Target, aspartate 1-decarboxylase 2 from Phyllobacteriaceae: MRKIVAGKLHGIHVTEANLDYHGSITLDPDHCEEAGILPMEFVEIWNKNSGARISTYVILGERGSRCCILNGAAARTCQPGDQIIVCNSIYLDEAHITSLKPRIVTFDQDNNILDRLSYSVDLDPDGRYCFSILDEADEALAIPALVSGA

Starting binder, a 124-residue nanobody: EVQLLESGGGEVQPGGSLRLSCAASGFALRLFTMSWYRQAPGKQREWVSTIGRMGTTSYAESVKGRFTISRDNAKNTLYLQMSSLRAEDTAVYYCATDDLLSIGSSGGDGADYWGQGTLVTVKP

Folding the sequences together gives this model.
Amino acid sequence: MRKIVAGKLHGIHVTEANLDYHGSITLDPDHCEEAGILPMEFVEIWNKNSGARISTYVILGERGSRCCILNGAAARTCQPGDQIIVCNSIYLDEAHITSLKPRIVTFDQDNNILDRLSYSVDLDPDGRYCFSILDEADEALAIPALVSGA
Amino acid sequence: EVQLLESGGGEVQPGGSLRLSCAASGFALRLFTMSWYRQAPGKQREWVSTIGRMGTTSYAESVKGRFTISRDNAKNTLYLQMSSLRAEDTAVYYCATDDLLSIGSSGGDGADYWGQGTLVTVKP
């Protein structure tokens, strides 16, 4: 069994940080459904502004609100307006990694959805893993070599 | 290397128009979420507009209906068409990217790479 990314809210913006509430992250159910994130599931949260990494569980806010609320101790690491990555995981036999296709959702500043993407892992003819990012039509986005800095 | 170079800033009268350009090199601009930000003197940098990888556009309320974000993939260039400019639009304008494969941001405000900025001045 391997811990594999299963879904990701990439670049969702914190709408509220609430120190006086139970430790959790409150998310819009519409956003959770798009990425396959379940209520009460533990998620990893990476704050792109501060660099902080935390883990907490998901509770549901009002559907359609586009909320992203850090509650309790989690609120100490985030401020309204920060961009975060919210990622859930699945434990998977590595034989199934080529069928998983984690769902990735990206956001604008107001937490409207910009992109609905997926990660895909495939085997080439030599049995080597290949990675791609797919759009809604399962068309691969080119992964630019520029991310290597070469 | 990744580079973003803004241009097209200048002085303009109230109600005027400008088009800002952001030339990208070292990567294919169409593969990234691209944004414009601005920073007025003494104020925090604020988001202006974003265009997603699939072309979906989004705007800050203060600029809706006046600004249009677009890109030209053949020229690897992002644009911001600004019209009906007001004194409060005076700022240094920056283009910025977000990379899905990036782990951690070094640029603040969540963007992975930033340009140097171009100054827009709307006369009183």

The site lies mostly on target strands, which mix nonpolar side chains (W46, I104, L117, F131, I133) with polar and charged ones (K8, H10, R53, Q83, D115). Target loops add K48, D108 and D135. Numbering is sequential along each chain and follows no antibody scheme.

All structures and effects on binding here come from computational prediction, not from experiment. Each step swaps binder residues in the parent, the best design so far.

## Step 1: G52E+Y59H+D99G

Two swaps fall in CDR2 and one in CDR3. The starting binder cannot be placed reliably on the target, so its contacts are unknown. Upon these swaps, the complex is predicted to form less readily, and the parent stays. The variant has no dependable pose either, leaving the decline unexplained.

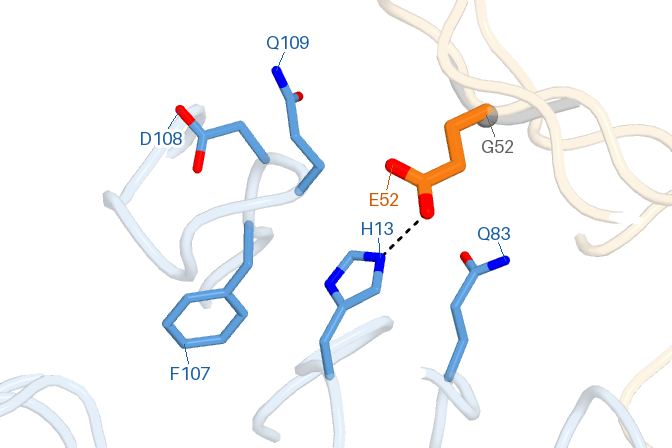
G52E near target H13, Q83 and D108, with the old binder laid onto the new pose (old side chain gray, new orange, target blue). Only one of the repeated predictions is pictured each time, with dashes for its possible hydrogen bonds; the description keeps to bonds found in a majority of the models.

## Step 2: I103D

I103 is in CDR3, its partners still unknown. I103D appears highly beneficial to predicted binding, and the variant becomes the parent. A defined pose emerges, with D103 lying against target W46 and forming a salt bridge to target R53. That charge pair, which isoleucine cannot make, probably helps anchor the loop.

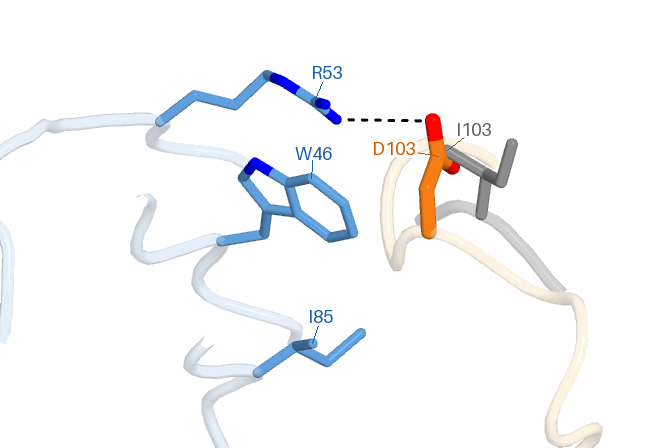
I103D beside target W46, R53 and I85.

## Step 3: M54R+L100I+G110Y

In CDR2, M54 touches target D135 and hydrogen-bonds through its backbone to D115. In CDR3, L100 nestles among target H10, I104 and I133, while the backbones of L100 and G110 bond to target K8 and K48 respectively. Taken together, the swaps appear to strongly disfavor modelled binding and are dropped. The pose becomes uncertain, and no single swap can be blamed.

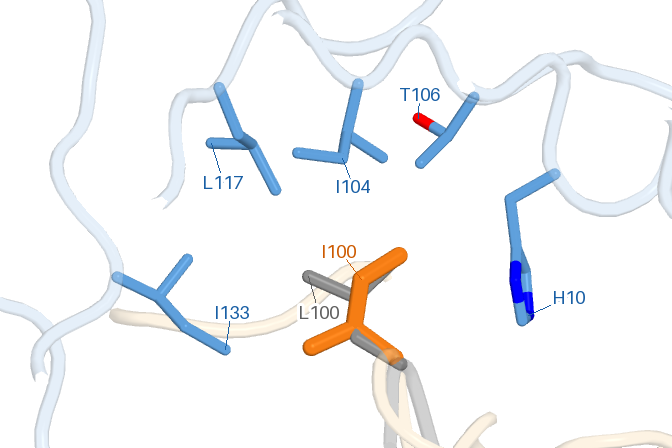
L100I among target H10, I104, L117 and I133.

## Step 4: D98G

D98, in CDR3, makes a hydrogen bond to target H10 and a salt bridge to target K48. Upon D98G, the modelled complex forms less readily, so aspartate stays. Glycine holds no lasting contact. Binder T50 now meets target L114, which apparently cannot make up for two lost polar links.

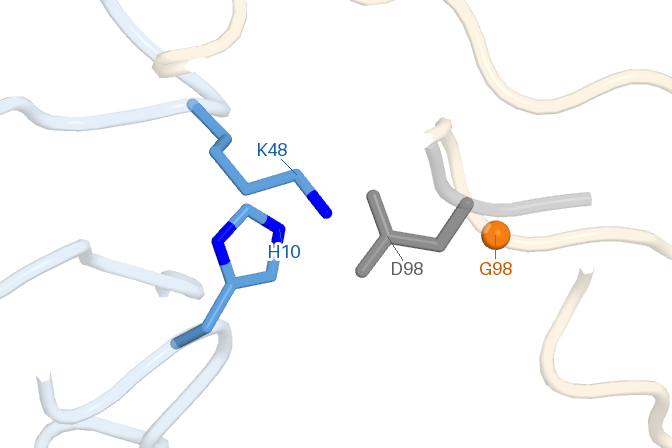
D98G with target H10 and K48.

## Step 5: L31G+D99F+G110Q

L31, in CDR1, rests on target L141 and A142, D99 grazes target H10, and G110 pairs backbone to backbone with target K48. The set appears detrimental to computed binding and is not kept.

The pose shifts. G31 only brushes target L141, F99 meets target I143 and P144, and Q110 reaches target Q83 while keeping one bond to K48. Binder M54 and S58 lose hydrogen bonds to target D115 and D108, which may outweigh the new packing.

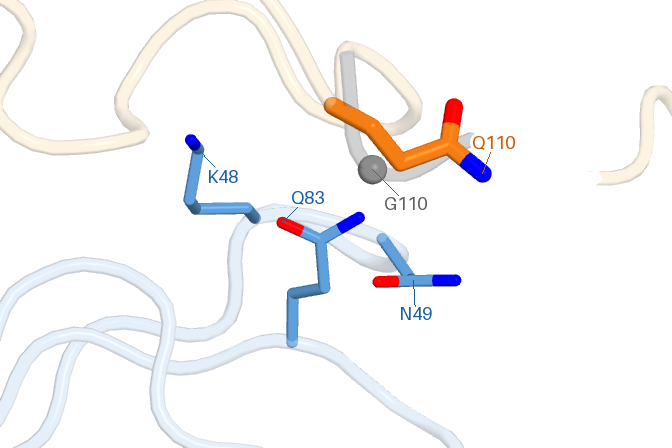
G110Q near target K48, N49 and Q83.

## Step 6: M54K+D98N+G104S

M54 engages target D115 and D135, D98 holds target H10 and K48, and G104 in CDR3 skims target N47, K48 and I85. As a group, the swaps are predicted to disfavor binding sharply, and the parent stands. No reliable pose remains. Removing the charge of D98 could contribute, but its effect is not isolated.

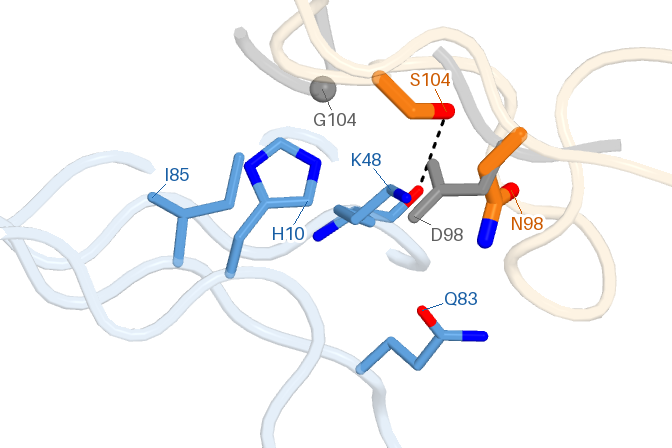
G104S and D98N with target H10, K48, Q83 and I85.

## Step 7: R53E+L100I+S102T

The binder's own R53, in CDR2, forms a salt bridge with target D115 and leans on L117. L100 sits against target H10, I104 and I133, and S102 lightly touches target H10 and I85. With these swaps, the complex is expected to form far less readily, and they are discarded. The binder can no longer be placed with confidence. Repulsion between E53 and target D115 is one possible cause, and the altered branching at position 100 is another.

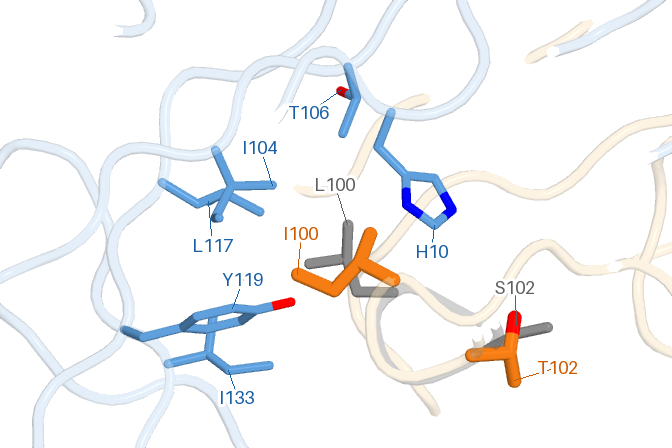
L100I and S102T near target H10, I104, Y119 and I133.

## Step 8: A111M

A111, in CDR3, has no persistent partner on the target. A111M appears beneficial to predicted binding and is carried forward. Methionine makes only glancing contact with target Q83, too little to explain the gain.

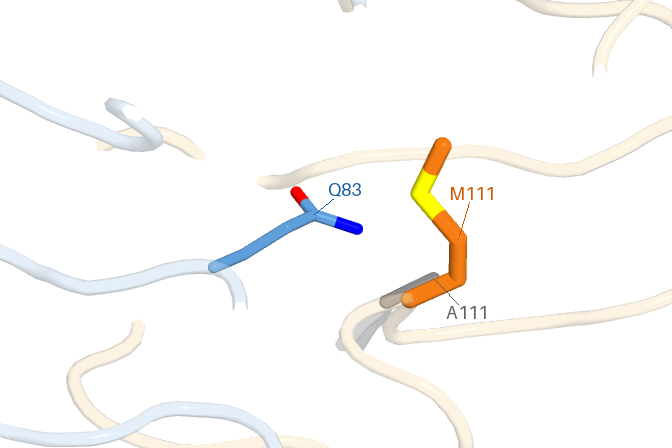
A111M beside target Q83.

## Step 9: F32R+D98N+S105G

F32, in CDR1, lies on target P144, D98 links to target H10 and K48, and S105 in CDR3 grazes that lysine. Taken as a set, the swaps appear to disfavor modelled binding and are dropped.

R32 finds no steady partner, G105 skims target G51, and N98 hydrogen-bonds to target K48 and Q83. Binder R53 moves its salt bridge from target D115 to D135. Lost aromatic packing and the lost charge pair with target K48 may both matter.

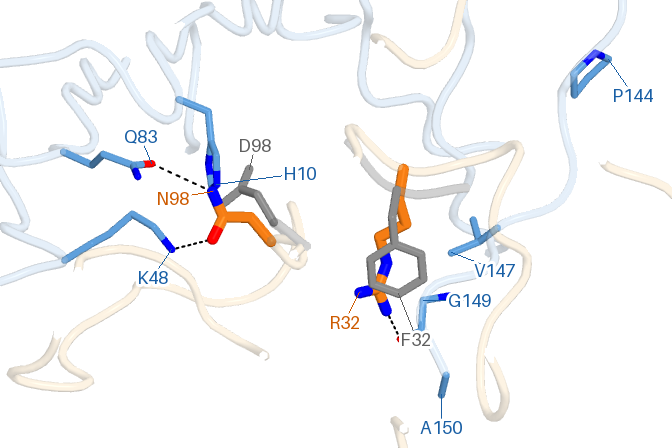
D98N and F32R with target H10, K48, Q83 and P144.

## Step 10: L100Y

In this parent, L100 contacts target H10, I104, Y119 and I133. Upon L100Y, the complex is predicted to form less readily, so leucine stays. Y100 bonds through its backbone to target K8 and Y119, but its packing moves to target T106 and L117. The ring seems too large for the space leucine fills.

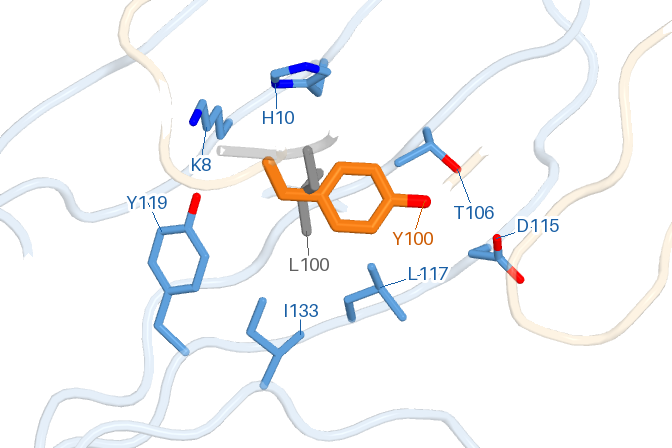
L100Y among target K8, T106, L117 and Y119.

## Step 11: G110Q

The backbone of G110 hydrogen-bonds to target K48. G110Q, now tried alone, appears severely detrimental to computed binding and is rejected. The bond survives, while binder L100 loses target I104 and binder D103 gains a backbone bond to target R53. These small changes hardly explain so large a drop. Glycine may allow a loop shape that other residues strain.

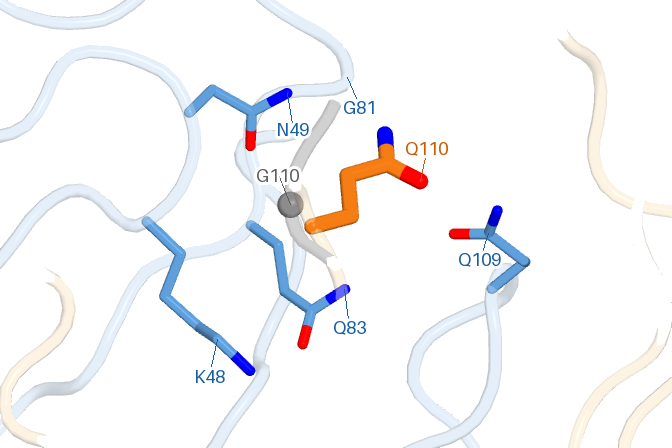
G110Q with target K48, N49, G81 and Q83.

## Step 12: L100E

L100 lies among target H10, I104, Y119 and I133. Taken on its own, L100E appears to strongly disfavor predicted binding, and the parent is unchanged. E100 makes backbone bonds to target K8 and Y119 but packs only against H10. Placing a carboxylate in these largely nonpolar surroundings is probably costly.

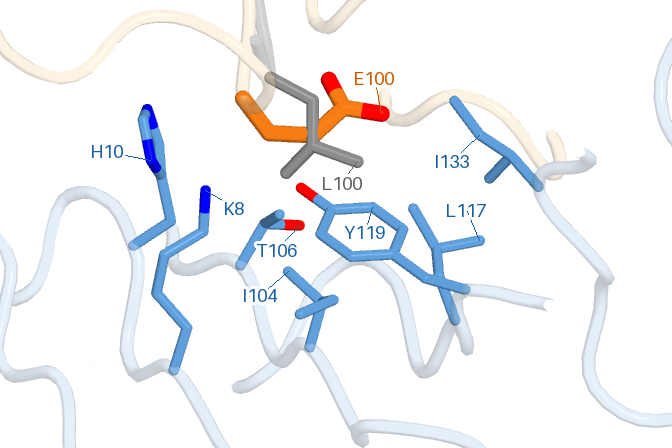
L100E among target K8, H10, I104, Y119 and I133.

## Step 13: G26K+L31Y+F32P

All three swaps are in CDR1. G26 brushes target L146, L31 covers target L141, A142 and P144, and F32 also meets that proline. After the swaps, the modelled complex forms more readily, and this becomes the parent.

The pose shifts, leaving K26 and Y31 without stable contacts. P32 settles on target L117, and binder L29 gains target I133, L134 and D135. This packing may repay the loss of two links, binder R53's salt bridge to target D115 and binder T56's hydrogen bond to target L114. The credit belongs to the set.

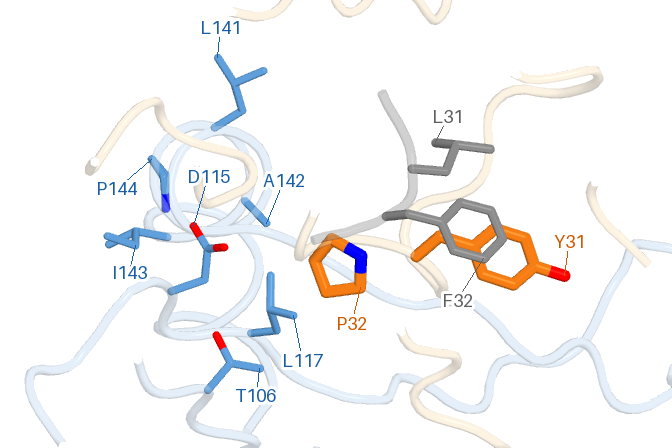
L31Y and F32P with target L117, L141, A142 and P144.

## Step 14: L29Y

L29, in CDR1, lies along target I133, L134 and D135. L29Y appears about inconsequential for predicted binding, so the parent is retained. Tyrosine keeps those partners and adds packing and a hydrogen bond with target D138. The bond may merely replace one to water.

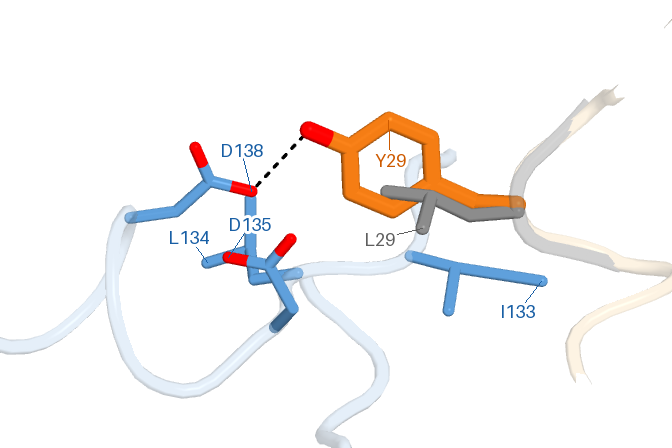
L29Y along target I133, L134, D135 and D138.

## Step 15: D103M

D103 pairs with target R53. By itself, D103M is predicted to disfavor binding and is not kept. Methionine rests on target W46 without a salt bridge, and binder L29 and L100 lose target L134 and I104 respectively. As with the starting isoleucine, a nonpolar side chain seems a poor substitute for the charge.

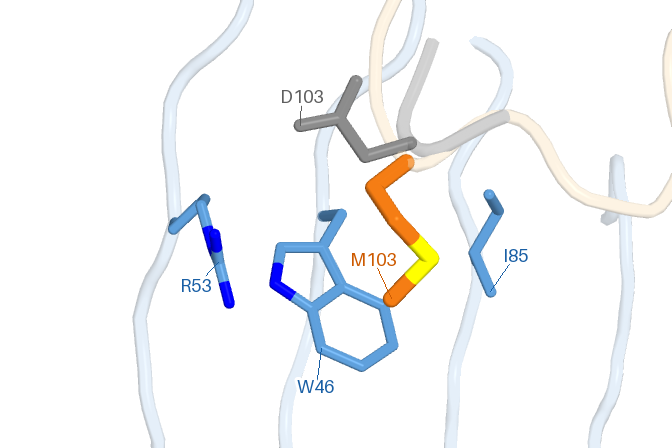
D103M beside target W46, R53 and I85.

## Step 16: L100V+D103R+D112S

L100 touches target H10, I104 and I133, while the CDR3 aspartates D103 and D112 pair with target R53 and K48 respectively. Upon these swaps, the complex is expected to form less readily, and the parent stays. V100 keeps target H10 but trades the isoleucines for L117, R103 lies on target W46, and S112 has no lasting contact. Losing both salt bridges plausibly contributes, as may the shorter reach of valine.

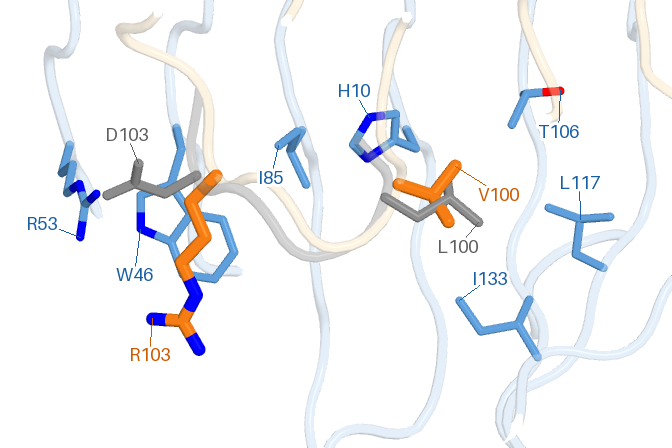
L100V and D103R with target H10, W46, R53 and L117.

## Step 17: G110L

G110 offers its backbone to target K48. G110L appears detrimental to modelled binding and is dropped. Leucine only grazes target K48, N49 and Q83. The hydrogen bond to K48 disappears, as does the one from binder D109 to target Q83, again suggesting that a bulky side chain disturbs this loop.

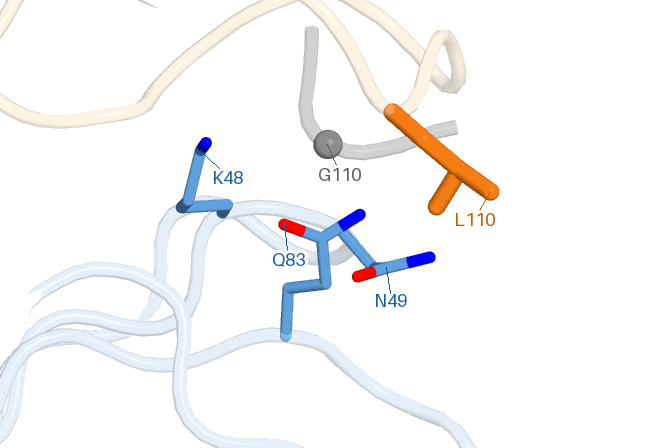
G110L near target K48, N49 and Q83.

## The resulting design

The best design carries G26K+L31Y+F32P+I103D+A111M. It is predicted to bind far better than the start, with a confidently modelled interface.

Its sequence: EVQLLESGGGEVQPGGSLRLSCAASKFALRYPTMSWYRQAPGKQREWVSTIGRMGTTSYAESVKGRFTISRDNAKNTLYLQMSSLRAEDTAVYYCATDDLLSDGSSGGDGMDYWGQGTLVTVKP

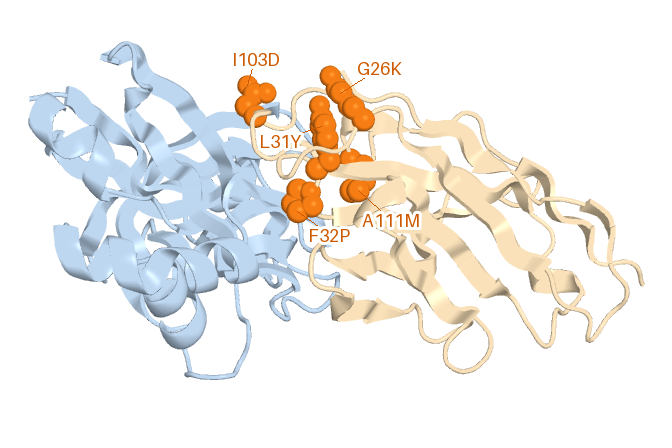
The whole final complex, with the target pale blue, the binder pale orange and side chains that differ from the start as orange spheres.

The predictions favor an acidic CDR3 with a nonpolar center. Binder D103 pairs with target R53, and binder D98 and D112 with target K48, with single swaps supporting the first two. Position 100 does best as leucine, against target H10, I104 and I133, while binder L101 covers target Y119 and F131. Glycine is favored at 110, and methionine over alanine at 111 for unclear reasons.

In CDR1, leucine and tyrosine serve about equally at 29, and P32 meets target L117, though proline is tested only within a set. Binder R53, M54, T56 and S58 in CDR2 line target D108, L114, D115 and D135, and framework W47 touches target Q109, but no single swap tests their preferences.

The predictions argue against removing the negative charge at binder 98 or 103, placing an acid or a large ring at 100, and adding bulk at 110.